Nanobody mutants against archaeal DNA-directed RNA polymerase subunit F

Target, RNA polymerase subunit F: MTDGQYVSLAEVRDMLTAENEKRELLPMQKYALAQATDVCHITKEQADELIAKLLELDFVKDNPALAVKIADILPKYPVDVRAICSKERLVRPLDAEMIDQILDTVAPYL

Starting nanobody, numbered sequentially along the chain: QVQLQESGGGLVQAGGSLRLSCAASGSILSDAFMGWYRQAPGKQREFVAISFGGRTVYAGSVKGRFTISRDNAKNTVYLQMNSLEPEDTAVYYCNVNQLGRQYWGQGTQVTVSA

All structures and binding effects here come from computation rather than measurement.

N97W, in CDR3 of the starting baseline, is a probable impairment to binding. The asparagine hydrogen-bonds to the backbone of target D62 and rests against P64. Tryptophan keeps P64 and reaches A65 but loses the hydrogen bond, which seems to be worth more than the added surface.

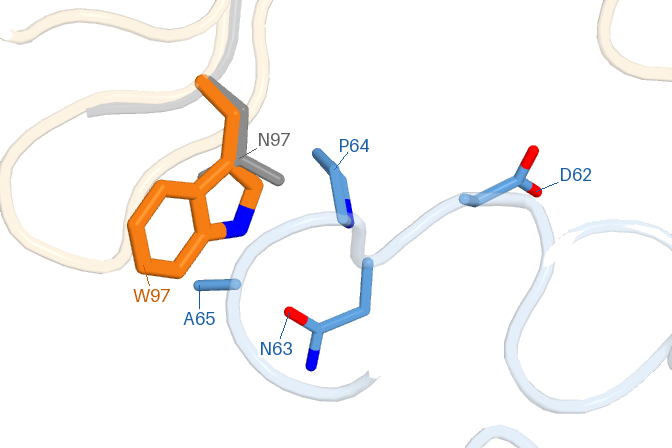
N97W near target D62, N63, P64 and A65, with the old side chain gray, the new one orange and target residues blue. Dashes in these pictures mark polar contacts in a single prediction; some don't hold up in repeat predictions, and the text doesn't count them.

The mutant containing F33Y, in CDR1, is predicted to bind more loosely. Both rings lie against target P64, A65 and V68, so the contacts do not explain the drop. The added hydroxyl may be unwelcome on this nonpolar stretch of helix.

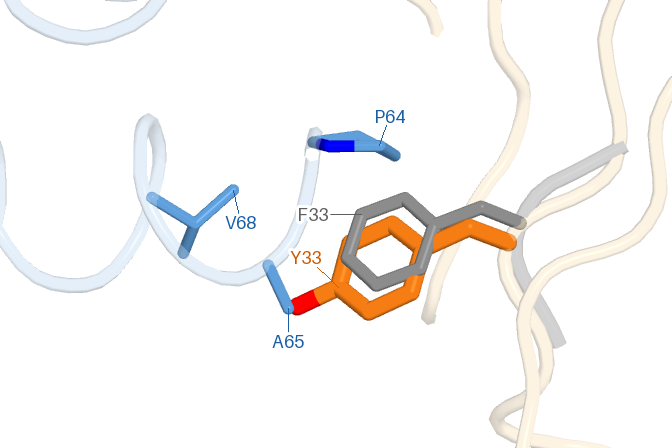
F33Y beside target P64, A65 and V68.

For R55G, in CDR2, the predicted call is strongly unfavorable. The arginine forms a salt bridge with target D48 while lying against the like-charged K44. Glycine has no side chain to do either, and the mutant cannot be placed reliably on the target.

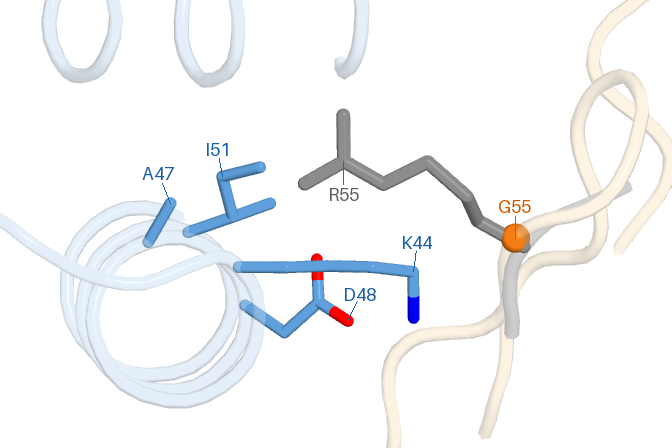
R55G overlaid on the baseline pose, near target K44, A47, D48 and I51.

F52N, also in CDR2, leaves the modelled hold on the target much looser. Phenylalanine covers target V68, whereas the small, polar asparagine finds no lasting contact. Binder R55 shifts from target K44 toward I51 and D72, which apparently cannot make up for the lost hydrophobic contact.

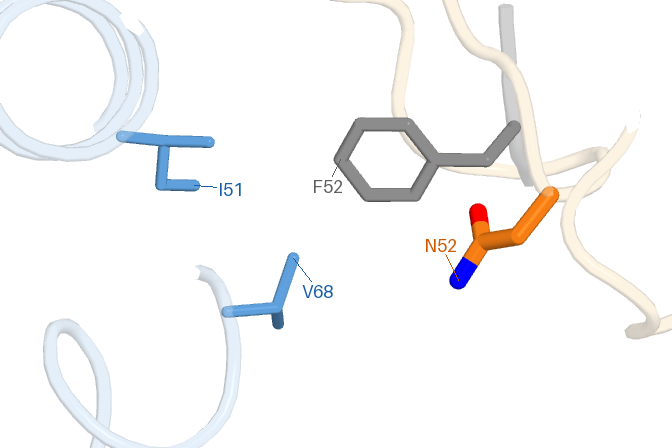
F52N with target I51 and V68.

As far as predicted binding goes, F33V is highly detrimental. Valine still meets target P64 and A65 but falls short of V68. Binder F52 picks up target I51, but binder N97 loses its hydrogen bond to target D62 and binder Q102 its packing there, suggesting that the ring helps seat CDR3 too.

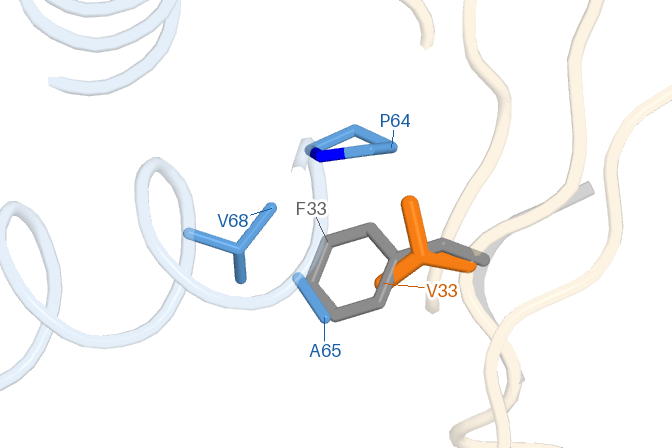
F33V beside target P64, A65 and V68.

V57Y, in CDR2, is a probable severe impairment. Valine fits against D48, I51 and A52 on a target helix, and with tyrosine no dependable binding arrangement emerges. The ring is plausibly too large for the space.

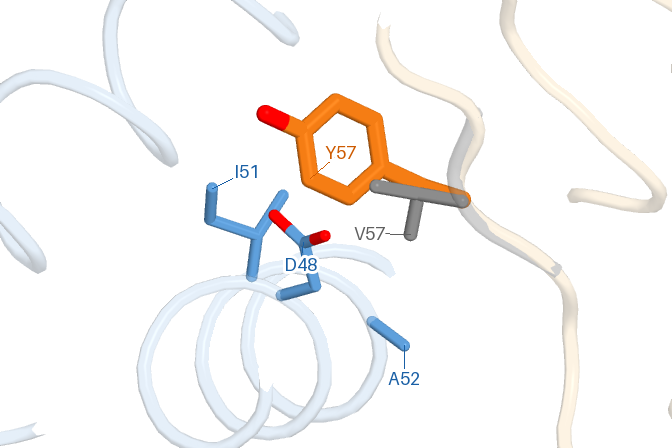
V57Y overlaid on the baseline pose, near target D48, I51 and A52.

The sequence with F52K is expected to bind far more loosely. Lysine gives up the contact with target V68 and settles on nothing else, while binder R55 stops leaning on target K44. A flexible, charged chain looks like a poor substitute for a ring here.

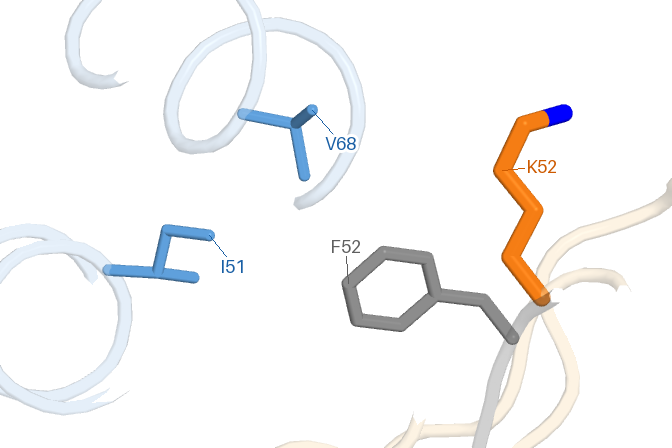
F52K with target I51 and V68.

The computed verdict on F52D is unfavorable. Aspartate also loses target V68, and binder R55 moves from target K44 toward I51. The missing hydrophobic cover is again the likely cause, though the contacts do not show why it costs less than with asparagine or lysine.

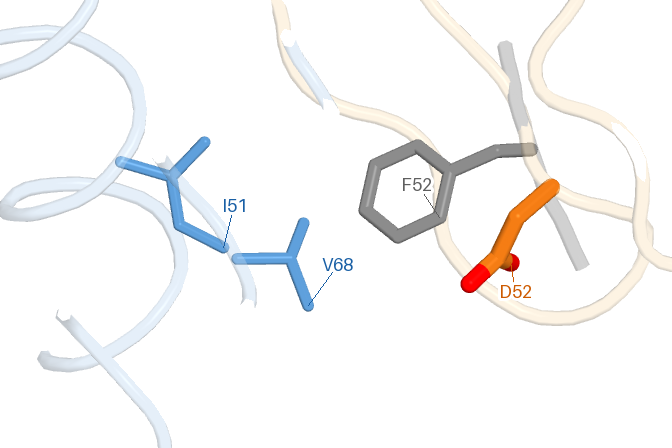
F52D with target I51 and V68.

S30D, in CDR1, leaves the predicted hold about as it was. Neither serine nor aspartate stays in touch with the target, so the new charge presumably has little to act on.

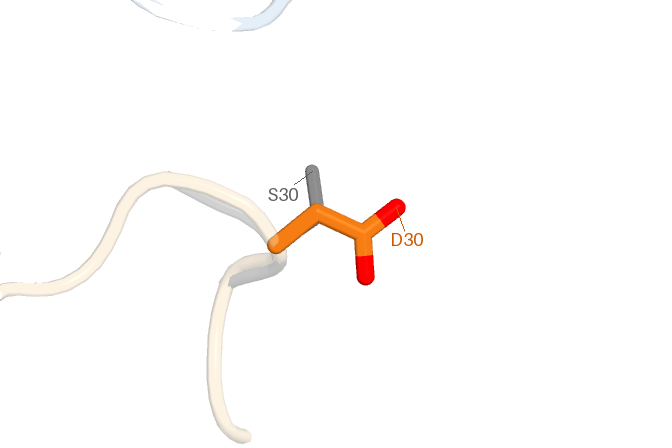
S30D, with no target residue close enough to draw.

For modelled binding, Y58T in CDR2 is roughly neutral. Tyrosine only grazes target A52, and threonine does the same. This ring appears to add little to the interface.

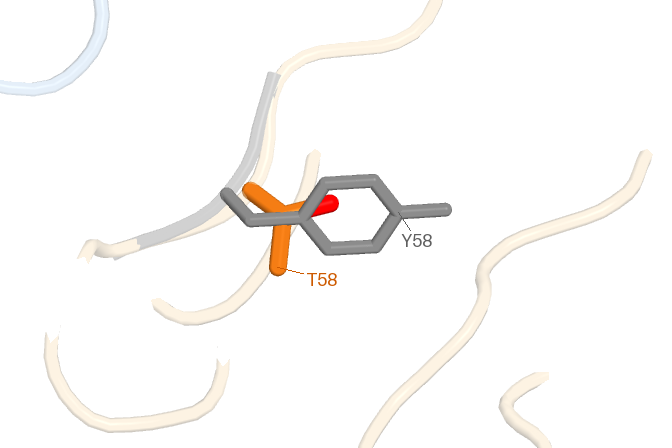
Y58T, with no target residue near enough to show.

F52W is a probable improvement. Tryptophan keeps the contact with target V68 and extends to I51, linking two helical stretches. A broader ring likely buries more of this hydrophobic patch, where the polar swaps found no purchase. F52W is carried forward as the new baseline.

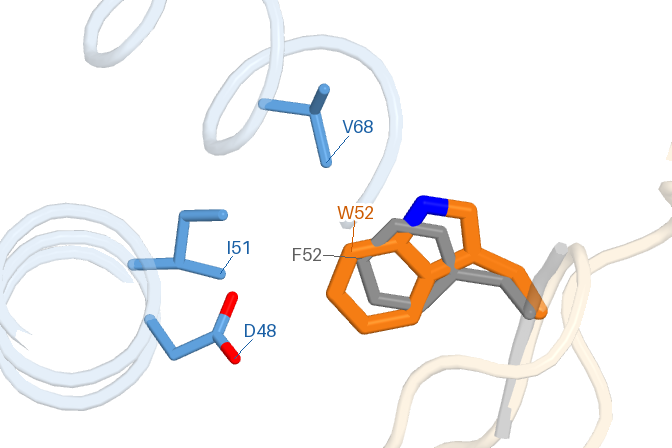
F52W with target D48, I51 and V68.

The mutant adding R55Y is predicted to bind much more loosely than this baseline. Tyrosine cannot form arginine's salt bridge with target D48, and the model finds no convincing placement for the binder. Taken with the glycine result, this suggests that bulk alone does not serve here.

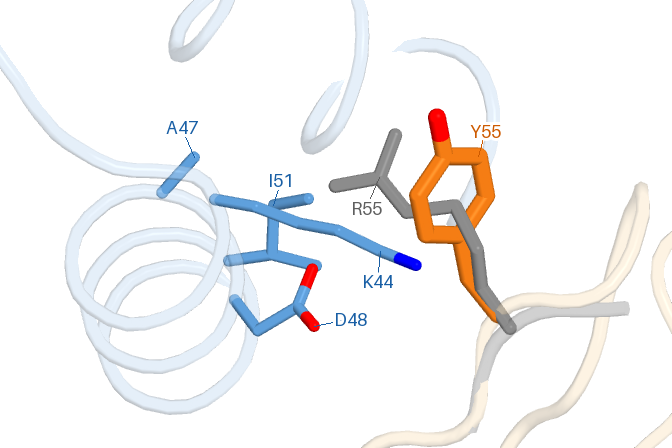
R55Y overlaid on the baseline pose, near target K44, A47, D48 and I51.

For R55K, the predicted call is unfavorable. Lysine keeps the positive charge but leaves target D48 and K44, instead hydrogen-bonding to the backbone of target Y6 and touching E11. These different partners suggest a shifted pose, so arginine's reach and forked end may matter as well as its charge.

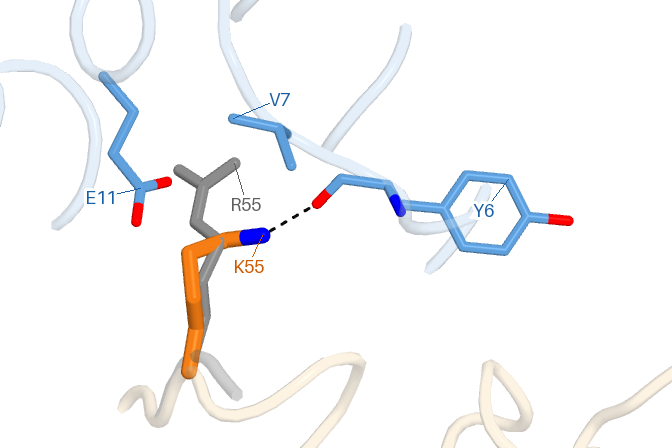
R55K with target Y6, V7 and E11.

Q102R, in CDR3, leaves the computed hold essentially unchanged. Like glutamine, arginine hydrogen-bonds to the backbone of target D62 and lies against that residue. It also touches target N63, but forms no salt bridge with D62 and brings no evident gain.

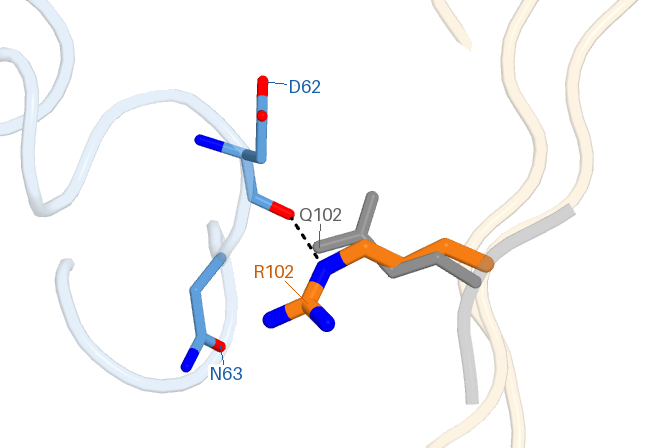
Q102R beside target D62 and N63.

As far as expected binding goes, Y58F is about neutral. Phenylalanine skims target A52 just as tyrosine does, so the hydroxyl seems as dispensable as the ring.

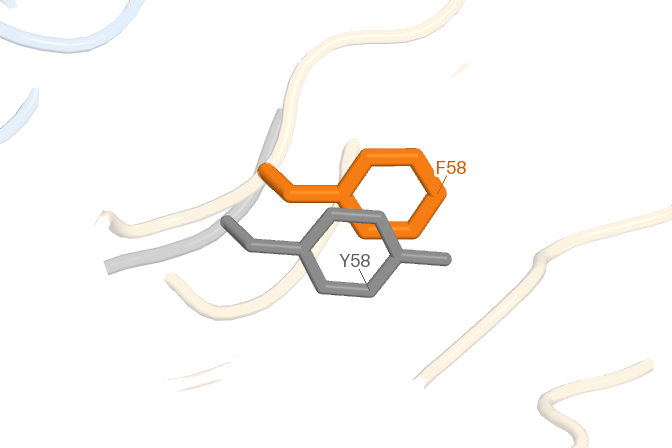
Y58F, with no target residue close enough to draw.

F33L is a probable major impairment. Of the ring's three target partners, leucine keeps only P64, losing A65 and V68. Binder I50 also comes away from target L55, and binder Q102 no longer packs against target D62. As with valine, hydrophobicity without a flat ring appears insufficient.

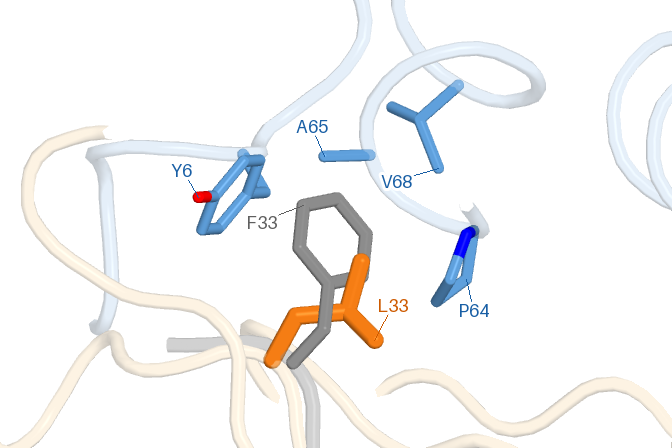
F33L with target Y6, P64, A65 and V68.

The sequence containing I50M, in CDR2, is predicted to bind about as tightly as the baseline. Isoleucine touches target L55 and P64, while methionine keeps only P64, and binder Y37 slips off target D62. These losses seem cheap, and the swap is not kept.

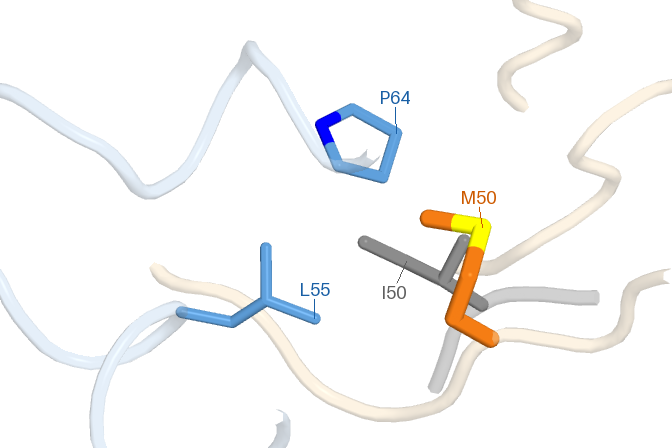
I50M beside target L55 and P64.

The computed verdict on Q102N is favorable. The shorter asparagine keeps the hydrogen bond to the backbone of target D62 but no longer packs against that residue. Binder Y37 also loses its D62 contact, and binder R45 comes near the like-charged target K61. These changes do not explain the gain, although a shorter chain may give up less flexibility in making the same bond. Q102N joins the baseline.

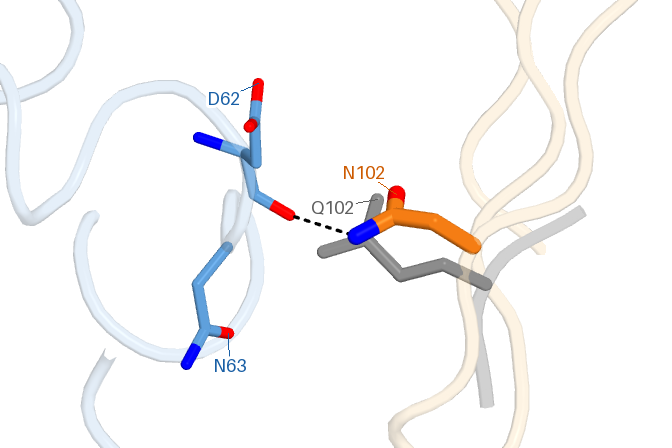
Q102N beside target D62 and N63.

The best design overall is F52W+Q102N, which has a confidently modelled interface and is predicted to bind far better than the starting nanobody.

Final sequence: QVQLQESGGGLVQAGGSLRLSCAASGSILSDAFMGWYRQAPGKQREFVAISWGGRTVYAGSVKGRFTISRDNAKNTVYLQMNSLEPEDTAVYYCNVNQLGRNYWGQGTQVTVSA

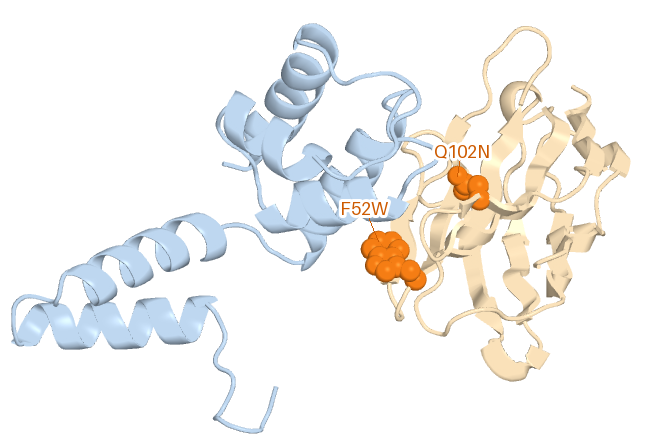
The whole final complex, with the target pale blue, the binder pale orange and the side chains from F52W+Q102N as orange spheres.

Against this target, the predictions favor aromatic cover for its nonpolar helical surface. Binder position 33 does best as phenylalanine over target P64, A65 and V68, and position 52 as tryptophan spanning target I51 and V68. Beside them, the models prefer arginine at binder 55, paired with target D48, and the compact valine at 57, against target D48 and I51.

At the target's K61–N63 loop, the predictions favor short amides, with binder N97 and N102 both hydrogen-bonding to the backbone of D62. The binder framework contributes too, although no swap tests it: Y37 and R45 hydrogen-bond to target K61, R45 forms a salt bridge with target D62, W104 rests on that aspartate, and F47 covers target A52 and L55.

In the binder, the predictions argue against aliphatic side chains or an added hydroxyl at 33, polar or charged ones at 52, large rings at 57 or 97, and replacing R55, even with lysine. Positions 30, 50 and 58 tolerate the swaps tried but gain nothing from them.